Q: The target is a LysR family transcriptional regulator from Hyphomicrobiales, possibly just one domain of it.

Target sequence: MDAEALNTFLTVYRQRGFSNAARVLNRTQPAISHRISLLEQELGIPLFERMSTGIALSQAGRVLLPYP

Starting nanobody, numbered sequentially along the chain: QVQLVESGGGSVQAGGSLRLSCAASGNTSIIKVMGWFRQAPGKEREGVAALTTGNGKTYYADSVKGRFTVSLDNAKNTVYLQMNSLKPEDTALYYCAASLYPGRGPLGSADSYDYWGQGTQVTVSA

Co-folded model of the target and the binder:
Amino acid sequence: MDAEALNTFLTVYRQRGFSNAARVLNRTQPAISHRISLLEQELGIPLFERMSTGIALSQAGRVLLPYP
Amino acid sequence: QVQLVESGGGSVQAGGSLRLSCAASGNTSIIKVMGWFRQAPGKEREGVAALTTGNGKTYYADSVKGRFTVSLDNAKNTVYLQMNSLKPEDTALYYCAASLYPGRGPLGSADSYDYWGQGTQVTVSA
């Protein structure tokens, strides 16, 4: 997993959504969604869950978070 | 690039049925979820139904469960929304949406969808 993929993941988490992360990273939302989908395939774990309120970090995805 | 085009909207009396279609074109092989949203005048856009393209799993809003059915025709890259037992409160502009991210769980918010159609109007008279 490269550093850009990890940064994309962390940005989606911190910005609480694919749209917000796309704005911050100066990318399109579809590009962010596709990048995270590919990262999930590489890792074999789900990173986020769909909720009625938006995208949320899965329990498995917590393993990618840095220390507090 | 993905384009979504809805069709099948119209006017019907309460208790009636309509079938909406959403044809997807472009780079459709990377679509992971297709869904339907609706927006009534003066209200926020809300999720109605969704289908995961990989395993065919479907999700529905409580307000439409048992009355609406989402389905996919892979050969035509077209998702359908069969709407039965229609009520006046189902009146809205219905949008097709697609996401390139599979995710887990229910419908999700509009923010999590990457491509949108133009919408098709459904009007249910009492």

A: Every structure and outcome discussed here is computed, not measured.

Q: What does Y113M do in the binder's CDR3?

A: Predicted binding is essentially unchanged. Tyr113 hydrogen bonds to the target's Gln29 through its backbone, which methionine also does, so the ring seems to matter little. The binder's Pro106 gains contact with the target's Met51, but the starting design remains the current lead.

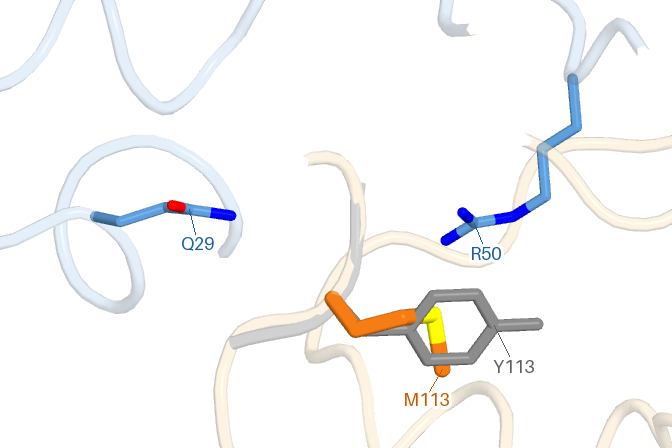
Y113M near target Gln29 and Arg50, with the old side chain gray, the new one orange and target residues blue. Here and below, any dashes link polar atoms that lie close in one sampled model; the description keeps to bonds found in a majority of the models.

Q: And L100M, also in CDR3?

A: It is predicted to impair binding. Leu100 rests against Pro30, Ser33 and His34 on a target helix, and the mutant cannot be placed reliably. Branched leucine may fit that surface better than flexible methionine.

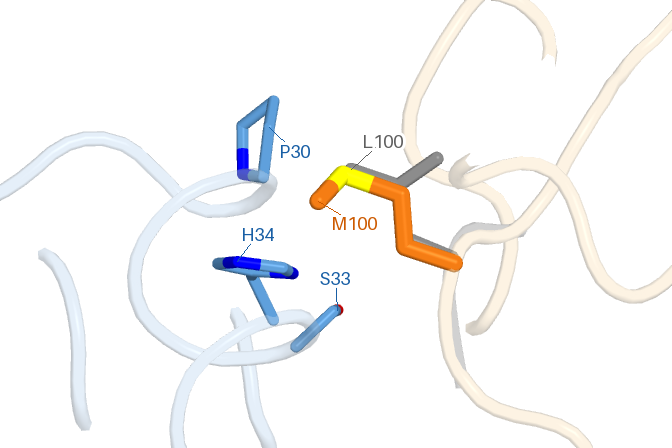
L100M beside target Pro30, Ser33 and His34.

Q: How does Y101H+R104M fare?

A: It ranks worse. Tyr101 lies against the target's Phe18, Ser33, Ile36, Ser37, Glu40 and Phe48, hydrogen bonding to Glu40 and the Phe48 backbone. The smaller histidine keeps the Glu40 bond but loses the Phe48 bond and both serine contacts. Met104 gives up arginine's salt bridge to the target's Glu49. Either mutation could be responsible.

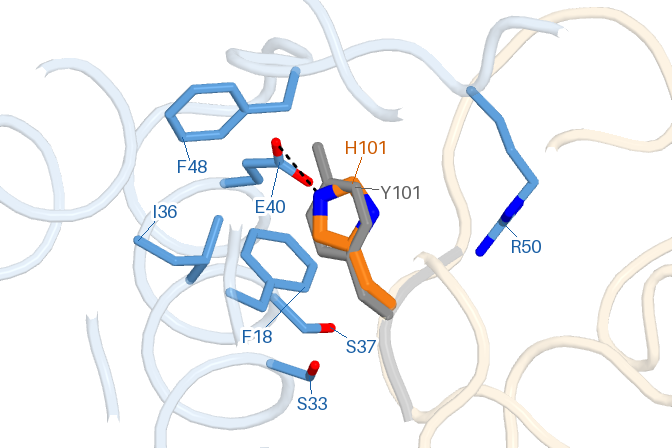
Y101H among target Phe18, Ser33, Ile36, Ser37, Glu40, Phe48 and Arg50.

Q: What about P106S+D114M in the same loop?

A: This mutant comes out far behind in the prediction, with no dependable pose. Pro106 only grazes the target's Arg50, though it may stiffen the loop. Asp114 hydrogen bonds to the target's Gln29 and Ser33, which methionine's side chain is poorly equipped to do. The two effects cannot be separated.

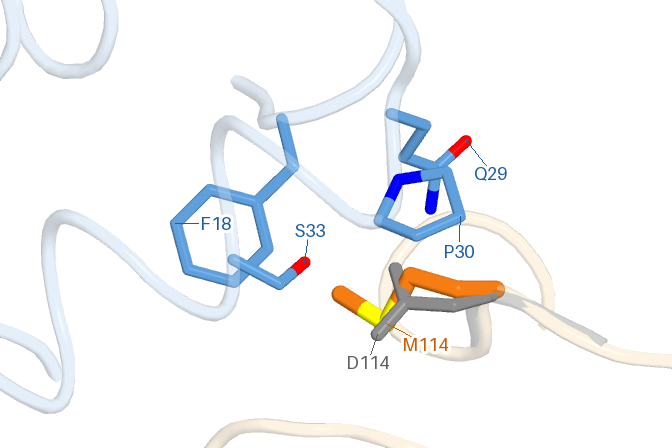
D114M laid onto the earlier design's pose, near target Phe18, Gln29, Pro30 and Ser33.

Q: What happens with Y101I?

A: It is predicted to bind far worse, and its placement is uncertain. Isoleucine is hydrophobic but has neither tyrosine's ring nor its hydroxyl. The pocket between the target's Phe18, Ile36, Glu40 and Phe48 probably needs both a broad flat surface and a polar tip.

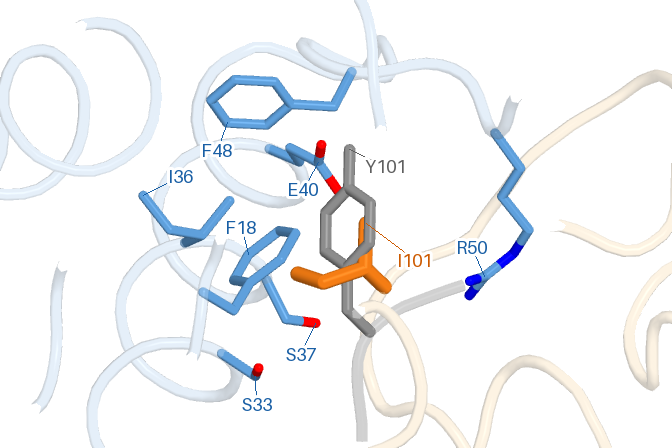
Y101I among target Phe18, Ser33, Ile36, Ser37, Glu40, Phe48 and Arg50.

Q: And V33Y+G103R, spanning CDR1 and CDR3?

A: The pair ranks much worse, and no trustworthy complex emerges. The binder's Val33 and Gly103 both brush the target's Arg50, and Gly103 also skims Phe48. Larger side chains may crowd this region, and arginine could repel Arg50, but neither mutation is tested alone.

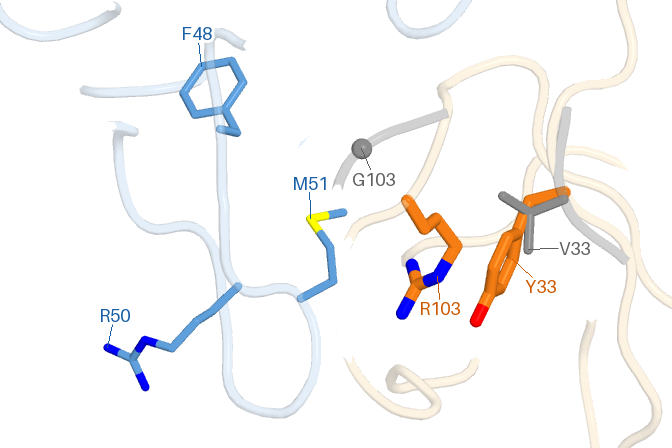
G103R and V33Y near target Phe48, Arg50 and Met51.

Q: What does G108R do?

A: It is predicted to impair binding. Gly108 in CDR3 lightly touches the target's Arg50, Met51 and Ser52. The new arginine presses against Arg50, bringing two positive charges together. The binder's Ser112 gains packing there, but hydrogen bonds to Arg50 from Ser99 and the backbones of Tyr101 and Ser112 disappear. Bulk and charge plausibly disturb that network.

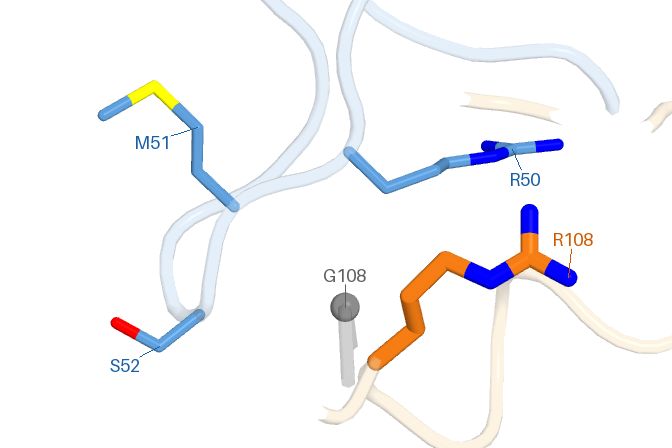
G108R beside target Arg50, Met51 and Ser52.

Q: How about G105L, a little earlier in the loop?

A: The mutant comes out behind in the prediction. Like glycine, leucine hardly reaches the target's Arg50, and it adds only a faint contact with Met51. Meanwhile the binder's Arg104 loses its contact with the target's Pro46 and its backbone bond to Arg50. Glycine may allow a loop shape that leucine resists.

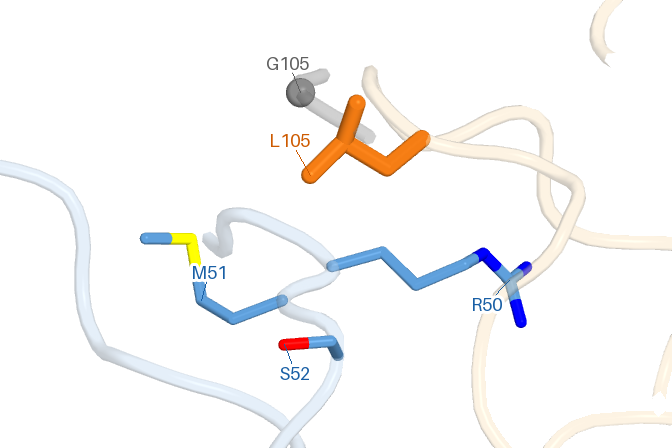
G105L near target Arg50, Met51 and Ser52.

Q: What is the effect of D114E?

A: Binding is predicted to be worse, and the pose is unresolved. Glutamate keeps the charge but adds a carbon, suggesting that the bonds to the target's Gln29 and Ser33 depend on aspartate's shorter reach.

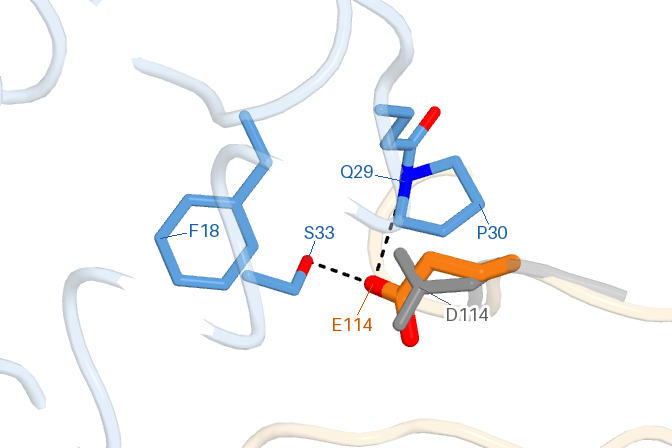
D114E near target Phe18, Gln29, Pro30 and Ser33.

Q: And G108N+D114A?

A: It ranks far worse, without a reliable binding mode. Alanine cannot make Asp114's side-chain bonds to the target's Gln29 and Ser33, while asparagine adds bulk where Gly108 passes the target's Arg50. Both could contribute.

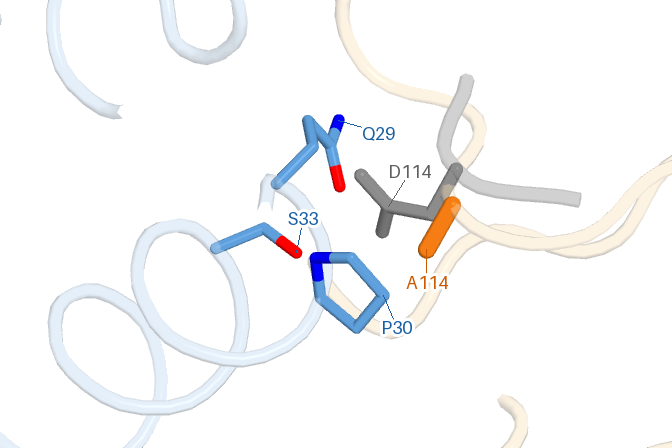
D114A beside target Gln29, Pro30 and Ser33.

Q: What comes of P102Q+R104K in CDR3?

A: It is predicted to improve binding and becomes the current lead. Gln102 keeps proline's backbone bond to the target's Arg50 but loses its contact with Ser37. Lys104 still lies against the target's Pro46 and Glu49. It lacks arginine's salt bridge, but now pairs backbone to backbone with Phe48 as well as Arg50. That extra bond along the target strand may help, though neither mutation can be credited alone.

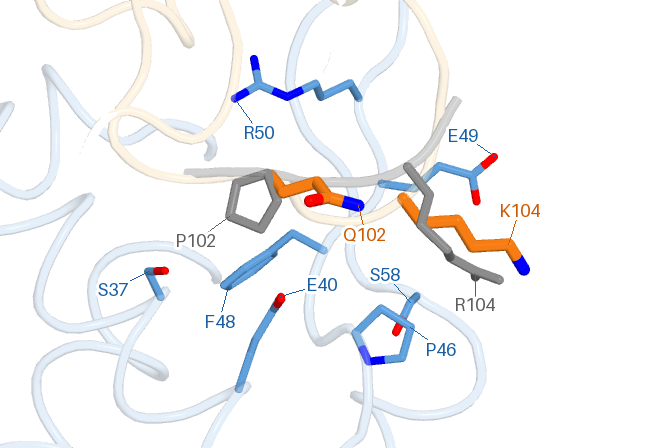
R104K and P102Q near target Ser37, Glu40, Pro46, Phe48, Glu49 and Arg50.

Q: How does S109H+D111N compare with that lead?

A: It comes out ahead in the prediction, so both mutations are carried forward. His109 retains serine's backbone bond to the target's Met51 and adds contact with Ser52 and Thr53 in the adjoining loop. Asn111 drops a negative charge while keeping aspartate's backbone bond to the target's Gln29. The added packing is a plausible cause, but the charge change may matter too.

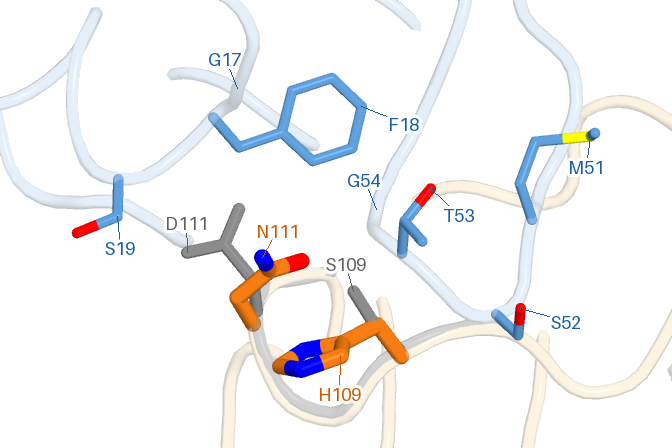
S109H and D111N near target Phe18, Met51, Ser52, Thr53 and Gly54.

Q: What about S112G?

A: This mutant is predicted to bind better and takes over as the current lead. In the previous lead, Ser112 touches the target's Ile55 and hydrogen bonds to Arg50 through its side chain. Glycine gives up both and bonds to Arg50 through its backbone instead. Its flexibility may let the loop settle more comfortably, though the contacts alone do not explain the gain.

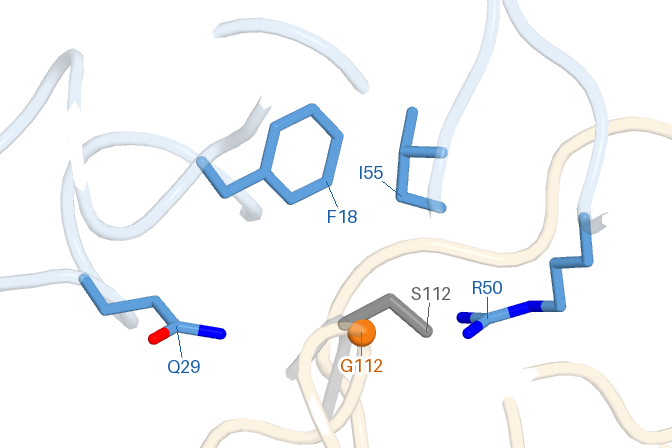
S112G near target Phe18, Gln29, Arg50 and Ile55.

Q: What does D114E do in this background?

A: It ranks much worse. Glu114 lies against the target's Gln29, Pro30 and Ser33 and keeps the hydrogen bond to Ser33, but loses the one to Gln29. The binder's Tyr113 also loses its backbone bond to Gln29. The longer side chain seems to disrupt both links.

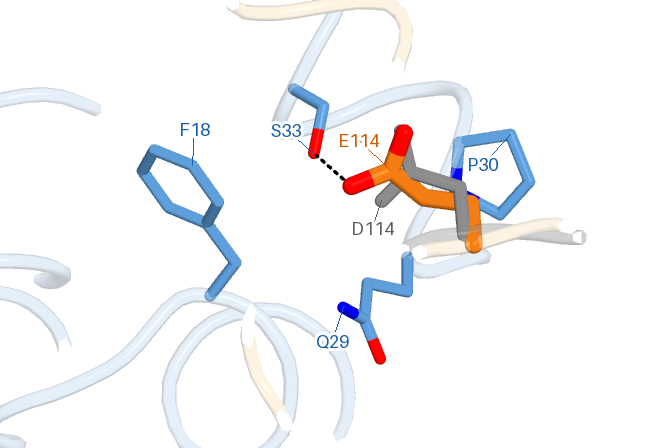
D114E beside target Phe18, Gln29, Pro30 and Ser33.

Q: And V33I+G108E?

A: The pair is predicted to impair binding severely, and its position on the target is unclear. The binder's Val33 and Gly108 both skim the target's Arg50. Glutamate might be expected to attract that arginine, yet every mutant replacing Gly108 has fallen behind, which hints at a need for space or flexibility. Ile33 could share the blame.

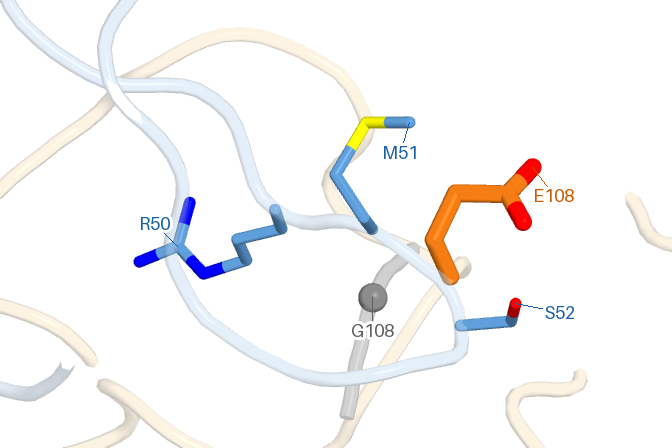
G108E near target Arg50, Met51 and Ser52.

Q: How does G105W fare?

A: It comes out far behind in the prediction. Gly105 just brushes the target's Arg50, and tryptophan, for all its size, only grazes Glu49 and Arg50. The contacts do not account for the drop, but as with leucine, the loop may need glycine's backbone freedom.

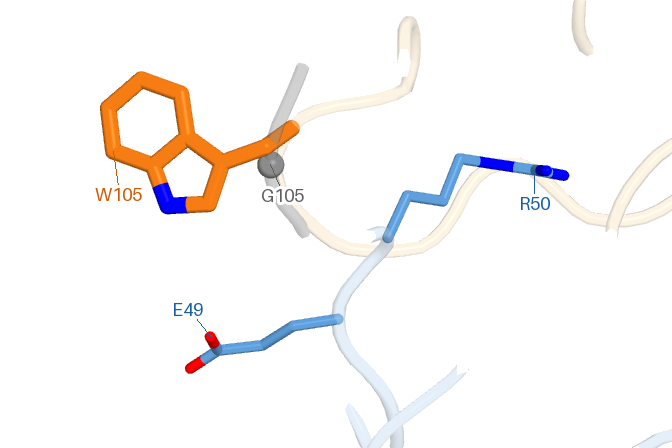
G105W near target Glu49 and Arg50.

Q: What happens with L100F+Y115N in CDR3?

A: This mutant is predicted to bind much worse. Phe100 keeps leucine's contacts with the target's Pro30 and His34 and its backbone bond to Ser37, but loses Ser33. Tyr115 sits against the target's Pro30, which asparagine scarcely reaches. Aromatic rings pack well against proline, so looser coverage of this helix is a plausible cause, with each mutation's share unknown.

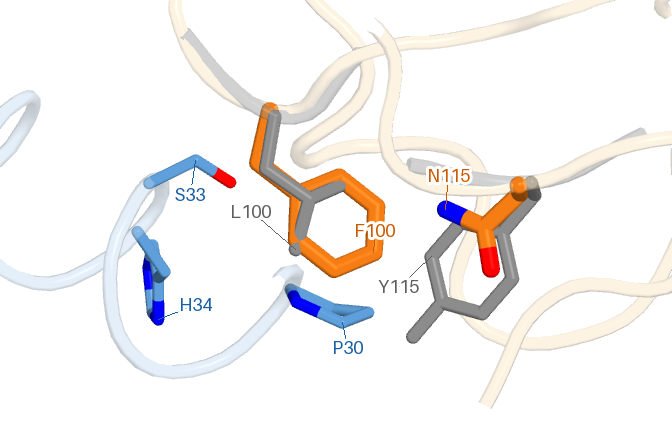
L100F and Y115N beside target Pro30, Ser33 and His34.

Q: And K104E?

A: It ranks far worse, with no credible pose. Lys104 lies along the target's Pro46 and Glu49 while its backbone bonds to Phe48 and Arg50. Glutamate would put a negative charge beside Glu49, and repulsion could unseat this stretch.

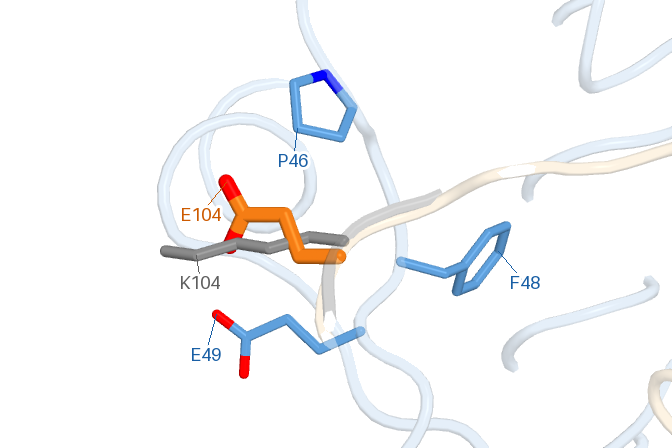
K104E near target Pro46, Phe48 and Glu49.

Q: What does D114T do?

A: Binding is predicted to be far worse, and the complex cannot be modelled with confidence. Threonine can hydrogen bond, but it is neutral and branched, and probably cannot bridge the target's Gln29 and Ser33 as aspartate does.

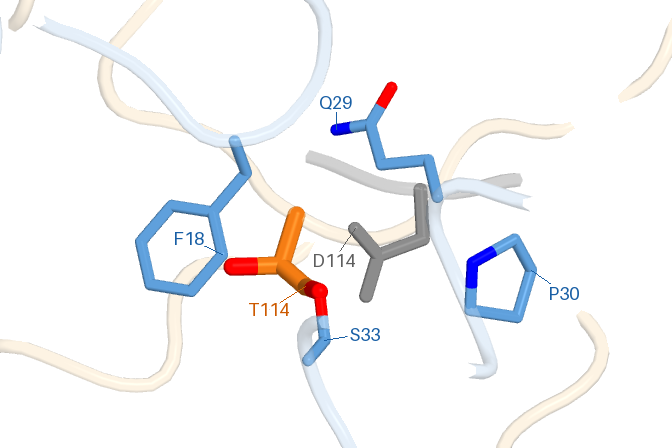
D114T near target Phe18, Gln29, Pro30 and Ser33.

Q: Which design is best overall?

A: The one carrying P102Q+R104K+S109H+D111N+S112G. It is predicted to bind far better than the start, and its modelled interface is confident.

Final sequence: QVQLVESGGGSVQAGGSLRLSCAASGNTSIIKVMGWFRQAPGKEREGVAALTTGNGKTYYADSVKGRFTVSLDNAKNTVYLQMNSLKPEDTALYYCAASLYQGKGPLGHANGYDYWGQGTQVTVSA

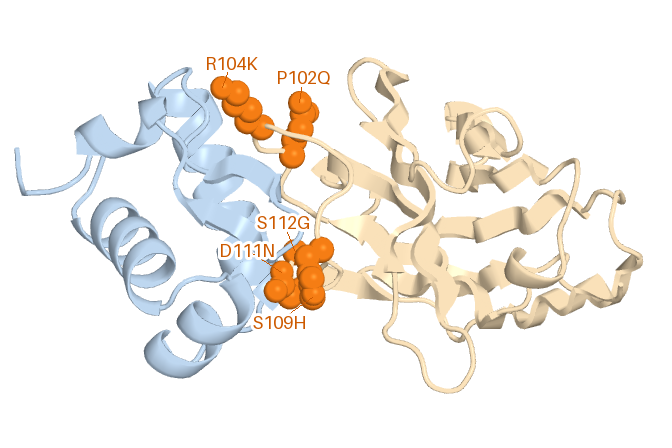
The final complex, with the target pale blue, the binder pale orange and side chains that differ from the start as orange spheres.

Q: What does this target want from a binder?

A: The predictions favor a CDR3 that covers the target helix around Pro30 and follows the strand around Arg50. On the helix side, they favor Leu100 against Pro30, Ser33 and His34, and Tyr101 reaching Phe18, Ile36, Glu40 and Phe48 with its ring and hydroxyl. Short, acidic Asp114 bridges the target's Gln29 and Ser33, and every replacement tried falls behind. The binder's Tyr115 and Ile30 add cover on Pro30 and His34, respectively.

Along the strand, the predictions favor backbone hydrogen bonds from binder positions 101, 102, 104, 109 and 112, a positive side chain at 104, and glycine at 112. Lys104 and His109 belong to the best design, though each arrived with a partner mutation. Positions 111 and 113 reach the target's Gln29 through their backbones and appear more tolerant. The things to avoid are bulk in place of the binder's Gly105 or Gly108, positive charge beside the target's Arg50, and negative charge beside its Glu49.